Researcher: The target is a cold shock domain-containing protein from Gammaproteobacteria.

Target sequence: MLTAVLLTSTTSAPADDEDEDEETAEYDSDDFEEGTVKWFNTKKGYGFITRDQGDDIFVHFRNIKGQGRRSLNDGQKVTYVVIEGDKGLQADHVSPLG

Starting nanobody, numbered sequentially along its chain: EVQLVESGGGLVQPGRSLTLSCAASGFSIIGYLLGWYRQAPGKQRELVAAIDEDNTSFADSVKGRFTISRDNAKNSIYLQMNSLRPEDTALYYCAAFPAGPYEDDYWGQGTQVTVSS

Computed backbone of the complex, before any changes:
């Protein structure tokens, strides 16, 4: 569903196509935000990203795109989606910007 | 037995200050990510501040007004809340997360902060 929407959204207006299907593996390009890594503790595998709106949002290494034990650098610009977790909002699908 | 015990809540007037304390027992806070969370009536629980050995982070709504600190010798963390506003009214929880967001989270029972005239 989201993959088909992404293919068609290269030329079209936003669609309200939320279904109760699984969303955990795929996200719309419009769901991604940009932010800046405030700090990342590479030994512990977590850190915080400052969102453009100013909030600090949590990131765990398993939510960084890639293989193995991923990490981020302080001040690094990233893209990500926001998900709700038991510790509040968290970043997922975290990737370096550019 | 692992416990986190919050204290220092109460009723205060707008513009005043409070210090919340969280004492940990049954484990050492060294090596944990510690945090303060709050839940206002009718709202979801939200992060207020987090601290590990080297770093702090804050919700935007409290930046510049709240600070967080730790005292490893007392096995405790503190939330200094200045310039309190009615919207800061909430039940405040202390939490500890082993090496980040691990499944073995520890939570306190909470301490009420009420900011009202």
């Amino acid at each position: 569903m989201l993959t088909a929407v992404l293919l068609t959204s290269t030329t079209s207006a936003p669609a309200d196509d939320e279904d109760e299907d699984e969303e955990t593996a795929e996200y719309d390009s419009d769901d991604f935000e940009e932010g800046t890594v405030k700090w990342f503790n590479t030994k512990k595998g977590y850190g915080f990203i400052t969102r453009d709106q100013g909030d600090d949002i949590f990131v765990h290494f398993r939510n960084i795109k890639g293989q193995g034990r991923r990490s981020l650098n302080d001040g690094q610009k990233v893209t990500y989606v926001v998900i709700e977790g038991d510790k509040g909002l968290q970043a997922d699908h975290v990737s370096p910007l550019g | 037995e692992v416990q986190l015990v919050e204290s220092g809540g109460g009723l205060v007037q707008p513009g005043r200050s409070l210090t919340l304390s969280c004492a940990a027992s049954g484990f050492s806070i060294i090596g944990y990510l510690l945090g303060w969370y709050r839940q206002a009536p009718g709202k979801q629980r939200e992060l207020v501040a987090a601290i590990d050995e080297d770093n702090t982070s804050f919700a935007d709504s409290v930046k510049g007004r709240f600070t967080i600190s730790r005292d490893n010798a007392k096995n405790s963390i503190y939330l200094q809340m200045n310039s309190l506003r009615p919207e800061d009214t909430a039940l405040y929880y202390c939490a500890a997360f082993p090496a980040g967001p691990y499944e073995d989270d520890y939570w306190g029972q909470g301490t009420q902060v009420t900011v009202s005239s």

Modeller: The structures and binding effects here are all model predictions, and experiments might show otherwise.

Researcher: Would changing the binder's asparagine 55 to isoleucine and threonine 56 to glutamine hurt its grip?

Modeller: Yes, predicted binding weakens greatly. In CDR2, Asn55 rests against the target's Trp39, while Thr56 makes backbone hydrogen bonds with its Lys38 and Trp39. The variant cannot be placed reliably, and neither substitution can be blamed alone.

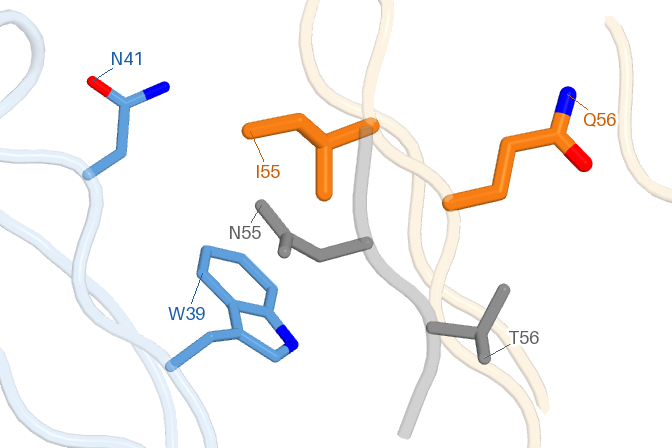
Asparagine 55 to isoleucine and threonine 56 to glutamine, with old side chains gray, new ones orange, and target Trp39 and Asn41 blue. Dashes in these pictures mark polar contacts in a single prediction; the text goes by what most predictions agree on, which may be fewer bonds.

Researcher: Explain what leucine 33 to tryptophan does to binding.

Modeller: It severely impairs predicted binding. Leu33 in CDR1 lies against the target's aromatic Tyr46 and Phe58. No dependable pose emerges with tryptophan, whose double ring is probably too bulky there.

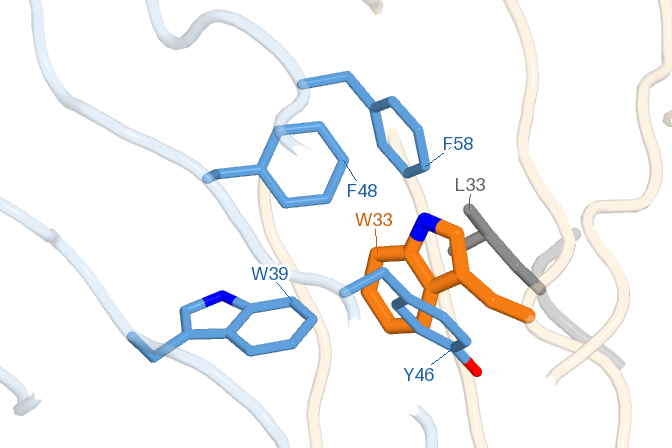
Leucine 33 to tryptophan, near target Trp39, Tyr46, Phe48 and Phe58.

Researcher: Judge the serine 57 to arginine variant: does binding drop?

Modeller: Yes, it is predicted to drop sharply. Ser57 hydrogen-bonds to the target's Trp39 and fits against its Phe48 and Asp56. Arginine's contacts are uncertain, but its length may outweigh any attraction to that aspartate.

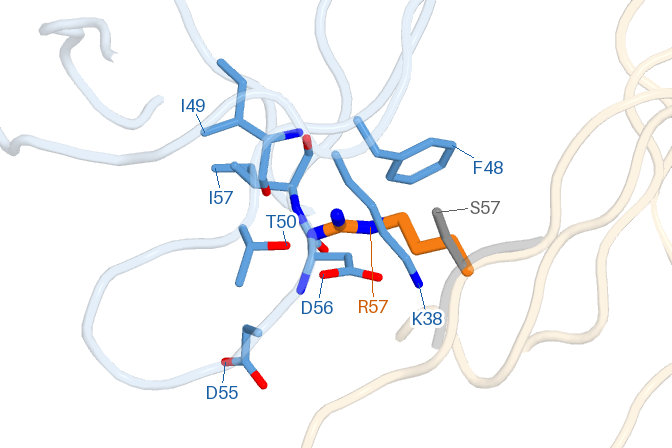
Serine 57 to arginine, overlaid on the earlier pose near target Lys38, Phe48, Asp55 and Asp56.

Researcher: Is binding diminished with asparagine 55 to tyrosine and phenylalanine 97 to glutamate?

Modeller: Yes, diminished in the prediction, with no trustworthy pose. Asn55's contact with target Trp39 may be disturbed. Phe97 in CDR3 has no consistent target contact in the starting design, though a charge there could unsettle its loop.

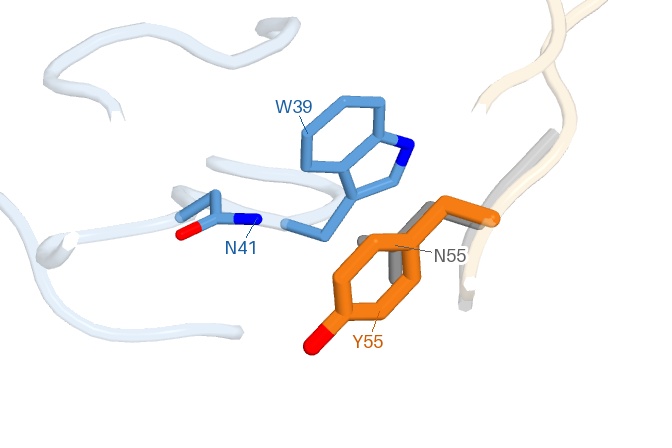
Asparagine 55 to tyrosine, beside target Trp39 and Asn41.

Researcher: Would alanine 50 to phenylalanine with tyrosine 102 to aspartate hurt the binder's grip?

Modeller: Yes, it is expected to weaken binding. Ala50 sits against the target's Phe48, whereas Tyr102 only grazes its Lys87. Crowding at position 50 is plausible, but the substitutions come together and the new arrangement is unresolved.

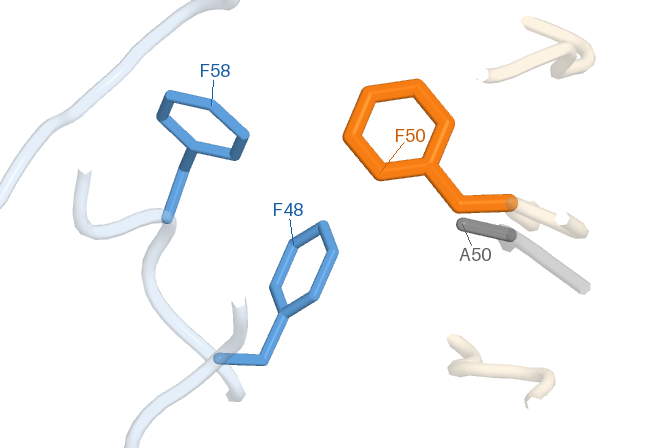
Alanine 50 to phenylalanine, beside target Phe48 and Phe58.

Researcher: Explain what aspartate 52 to serine does.

Modeller: It greatly impairs modelled binding. Asp52 lies against the target's Trp39 and hydrogen-bonds to its Asn41 and Tyr46. The variant's placement is uncertain, but a shorter, neutral serine probably cannot sustain the bonds that the carboxylate accepts.

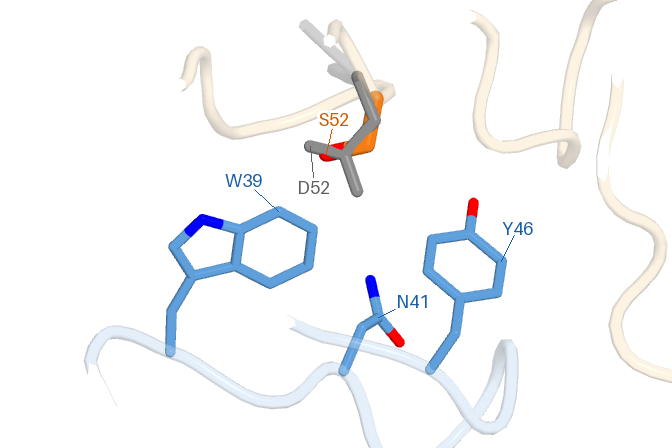
Aspartate 52 to serine, with target Trp39, Asn41 and Tyr46.

Researcher: Judge glycine 31 to glutamine with alanine 50 to tryptophan: does binding drop?

Modeller: Yes, computed binding drops, and no clear pose remains. Gly31 makes a backbone hydrogen bond with target Lys44. Glutamine might alter that backbone's shape, or tryptophan might crowd target Phe48 where alanine's methyl group fits.

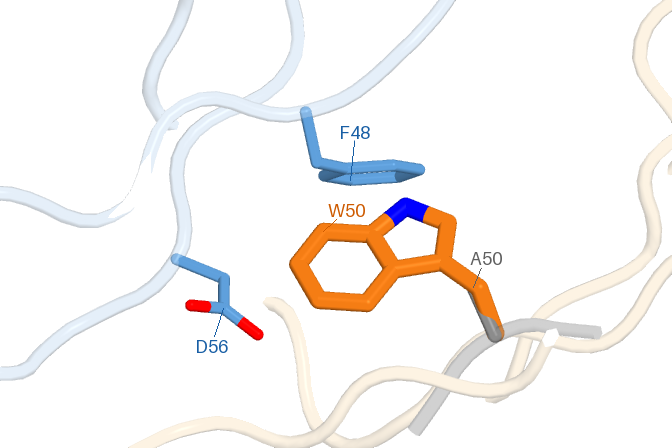
Alanine 50 to tryptophan, near target Phe48 and Asp56.

Researcher: Is binding diminished in the alanine 50 to glycine variant?

Modeller: Yes, heavily so in the prediction, which gives no reliable complex. Glycine removes the methyl group facing target Phe48 and makes the backbone more flexible. Either effect could explain the loss.

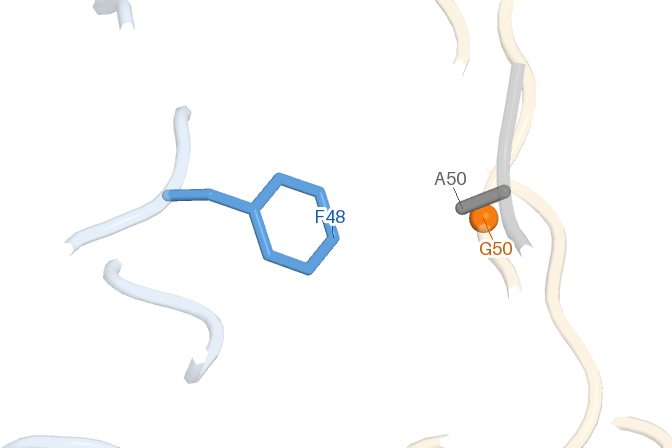
Alanine 50 to glycine, beside target Phe48.

Researcher: Would asparagine 55 to lysine with alanine 99 to serine hurt the grip?

Modeller: No, it improves predicted binding, and this becomes the best design so far. Lys55 still lies against the target's Trp39 and adds a salt bridge to its Asp74, a suitable job for a long chain with a positive tip. Ala99 only brushes target Lys44, while Ser99 also brushes target Tyr46 and His60. The binder's Asp52 gains a salt bridge to that lysine too. The new charge pairs probably help, though neither substitution is isolated.

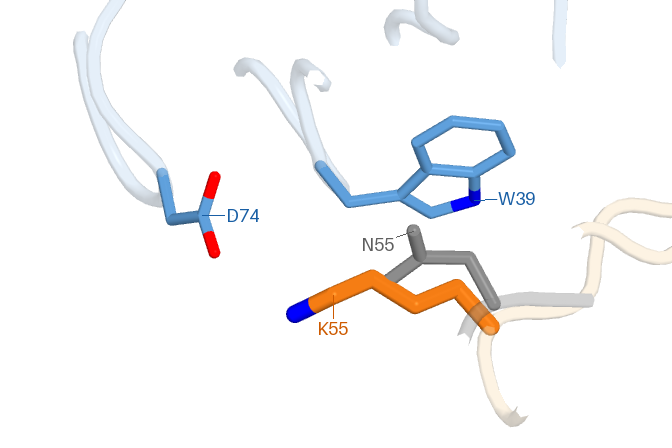
Asparagine 55 to lysine, with target Trp39 and Asp74.

Researcher: With Lys55 and Ser99 carried forward, explain what leucine 33 to methionine and lysine 55 to asparagine do.

Modeller: They strongly impair predicted binding, leaving the pose in doubt. Asparagine lacks the charge to pair with target Asp74, and flexible methionine may fit target Tyr46 and Phe58 less snugly than branched leucine.

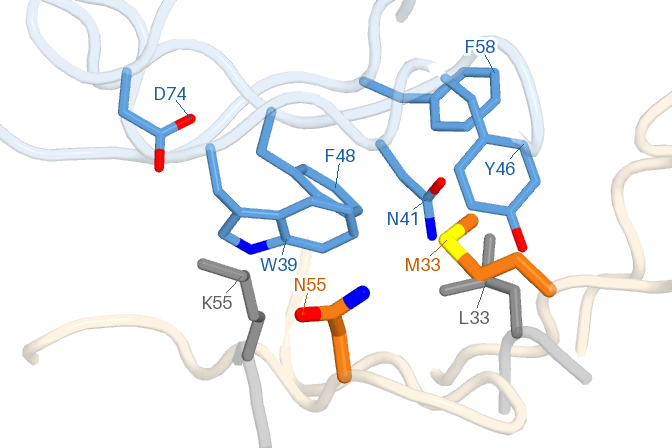
Leucine 33 to methionine and lysine 55 to asparagine, near target Trp39, Tyr46, Phe58 and Asp74.

Researcher: Judge lysine 55 to tyrosine with the binder's phenylalanine 58 to lysine: does binding drop?

Modeller: Yes, it drops in the model, without a settled pose. Tyrosine cannot form the salt bridge to target Asp74. The binder's Phe58 hydrogen-bonds to target Asp56 through backbone, so any effect of lysine on that link would presumably be indirect.

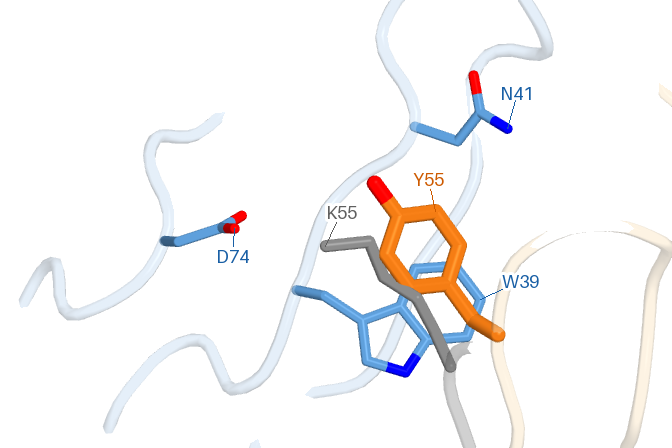
Lysine 55 to tyrosine, near target Trp39, Asn41 and Asp74.

Researcher: Is binding diminished in the aspartate 52 to alanine variant?

Modeller: Yes, predicted binding is far weaker. Asp52 now hydrogen-bonds to the target's Asn41 and Tyr46 and pairs with its Lys44. Alanine can do neither and yields no convincing pose. As with serine, the missing carboxylate seems the likely cause.

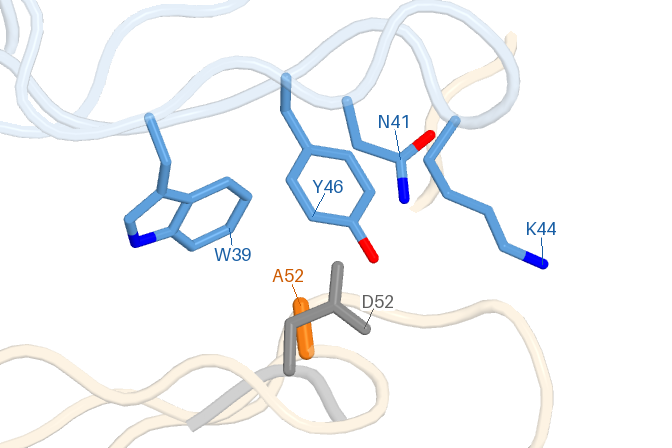
Aspartate 52 to alanine, with target Trp39, Asn41, Lys44 and Tyr46.

Researcher: Would serine 57 to phenylalanine hurt the grip?

Modeller: Yes, it is expected to weaken binding greatly. The hydroxyl that bonds to target Trp39 is gone, and the new contacts are unclear. Taken with arginine, this suggests little room beside target Phe48 and Asp56.

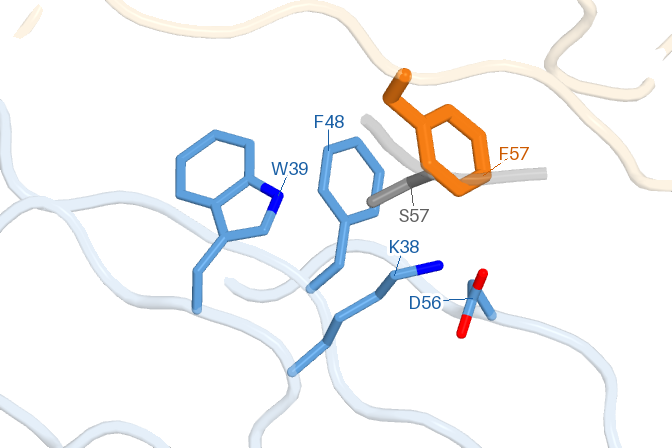
Serine 57 to phenylalanine, near target Lys38, Trp39, Phe48 and Asp56.

Researcher: Explain what changing the binder's phenylalanine 58 to tyrosine and tyrosine 102 to asparagine does.

Modeller: It impairs computed binding. Tyr58 loses the backbone bonding to the target's Asp56, only skimming that residue and Lys38. In the best design so far, Tyr102 rests on target His60 and Gln90 and hydrogen-bonds to target Asn63 and Gln90, whereas Asn102 keeps no lasting contact. A new hydrogen bond from binder Gln44 to target Glu84 apparently cannot compensate.

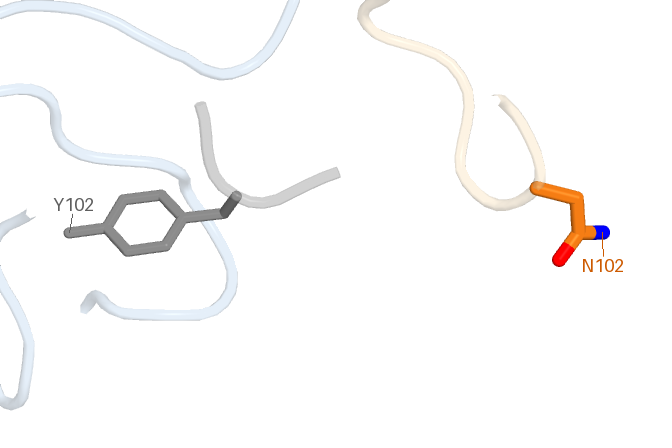
Tyrosine 102 to asparagine, with the old binder overlaid on the new pose and no target residue close enough to draw.

Researcher: Judge the proline 98 to glycine variant: does binding drop?

Modeller: No, predicted binding climbs substantially, making this the best design so far. Neither residue touches the target consistently, so direct contacts don't explain it. Removing proline's backbone constraint may let CDR3 settle more favorably.

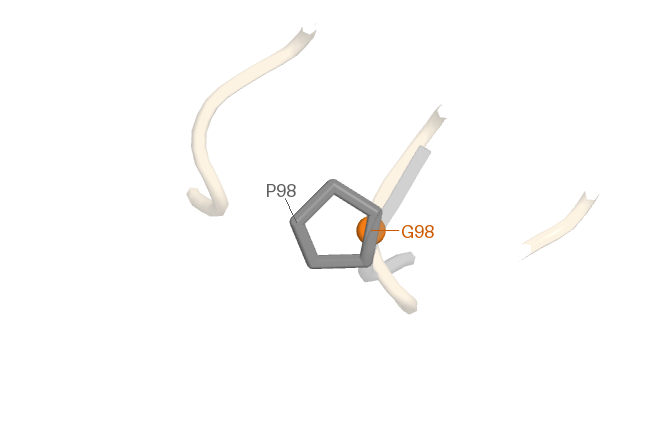
Proline 98 to glycine, with no target residue close enough to draw.

Researcher: With Gly98 kept as well, is binding diminished by leucine 33 to tyrosine?

Modeller: Yes, severely in the prediction. Leu33 now nestles among the target's Tyr46, Phe48 and Phe58. Tyrosine, like tryptophan, gives no dependable pose, suggesting that this aromatic patch has no space for another ring.

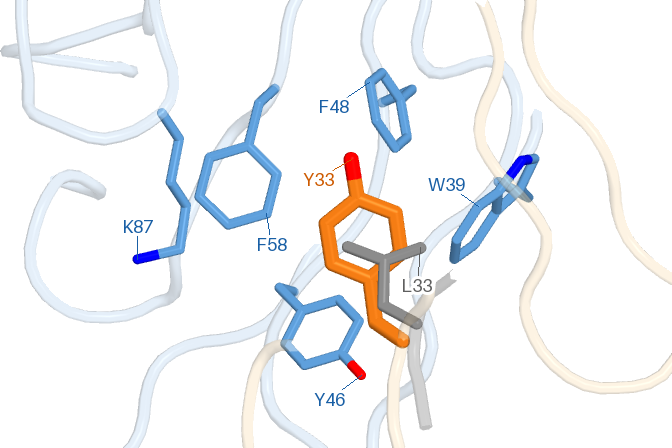
Leucine 33 to tyrosine, near target Trp39, Tyr46, Phe48, Phe58 and Lys87.

Researcher: Would leucine 33 to lysine with alanine 50 to serine hurt the grip?

Modeller: Yes, modelled binding weakens greatly. Both original residues touch target Phe48. The variant's placement is unknown, but burying a charge and a hydroxyl against those rings is probably costly, since both must shed water.

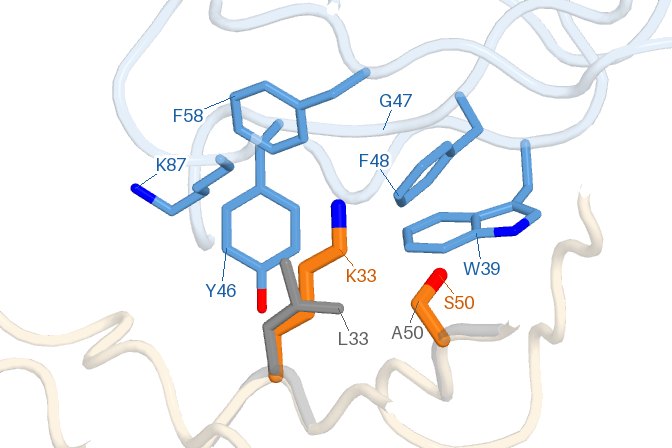
Leucine 33 to lysine and alanine 50 to serine, overlaid on the earlier pose near target Tyr46, Phe48 and Phe58.

Researcher: Explain what phenylalanine 97 to leucine does.

Modeller: It strongly impairs predicted binding. Phe97 now lies against the target's Lys87. Leucine keeps that contact, but the binder's Tyr37 loses its hydrogen bond to the same lysine's backbone. The broad ring may help hold that target loop in position.

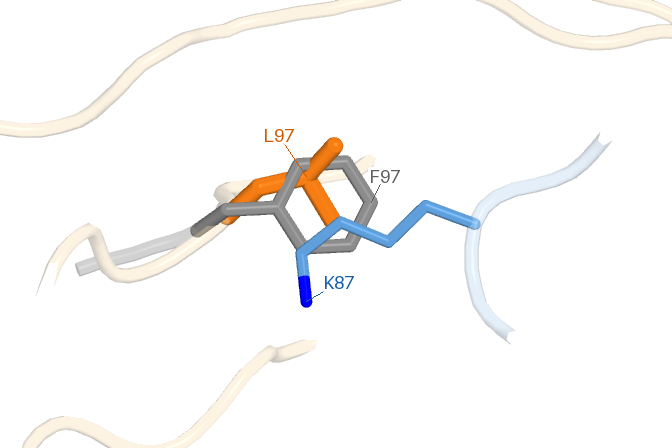
Phenylalanine 97 to leucine, beside target Lys87.

Researcher: Judge aspartate 52 to proline with the binder's phenylalanine 58 to tyrosine: does binding drop?

Modeller: Yes, it is predicted to drop steeply, with no reliable pose. Proline cannot replace aspartate's polar links to target Asn41, Lys44 and Tyr46, and may distort CDR2. Tyr58 could also disturb the backbone pairing with target Asp56.

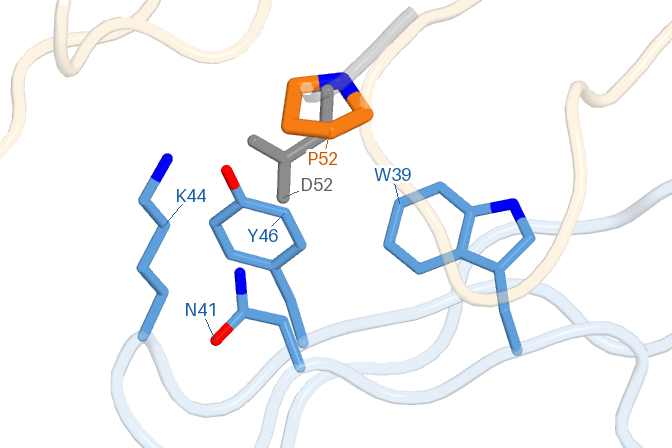
Aspartate 52 to proline, overlaid on the earlier pose near target Trp39, Asn41, Lys44 and Tyr46.

Researcher: Which design is best overall?

Modeller: The one combining asparagine 55 to lysine, proline 98 to glycine and alanine 99 to serine. Its predicted binding is far better than the starting design's, and its interface is modelled with moderate confidence.

Its sequence: EVQLVESGGGLVQPGRSLTLSCAASGFSIIGYLLGWYRQAPGKQRELVAAIDEDKTSFADSVKGRFTISRDNAKNSIYLQMNSLRPEDTALYYCAAFGSGPYEDDYWGQGTQVTVSS

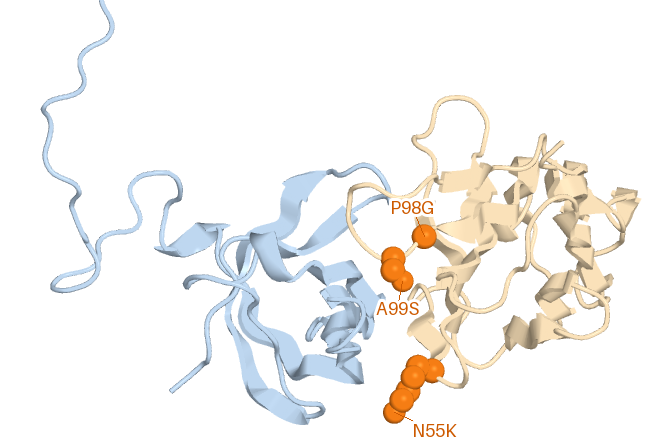
The whole final complex, with the target pale blue, the binder pale orange and side chains that differ from the start as orange spheres.

Researcher: What does this target want from a binder?

Modeller: The predictions favor compact nonpolar side chains, Leu33 and Ala50, against the target's patch of Tyr46, Phe48 and Phe58. Around target Trp39, they favor a carboxylate at binder position 52, a small hydroxyl-bearing residue at 57 and probably a lysine at 55 that reaches target Asp74. The binder's Thr56 and Phe58 supply backbone hydrogen bonds. In CDR3, they favor aromatic Phe97 against target Lys87, followed by flexible Gly98.

They argue against bulky rings at binder positions 33 and 57, arginine at 57, glycine at 50, leucine at 97 and losing Asp52. Large residues at 50 and a charge at 33 also look unfavorable, though that evidence comes only from paired substitutions.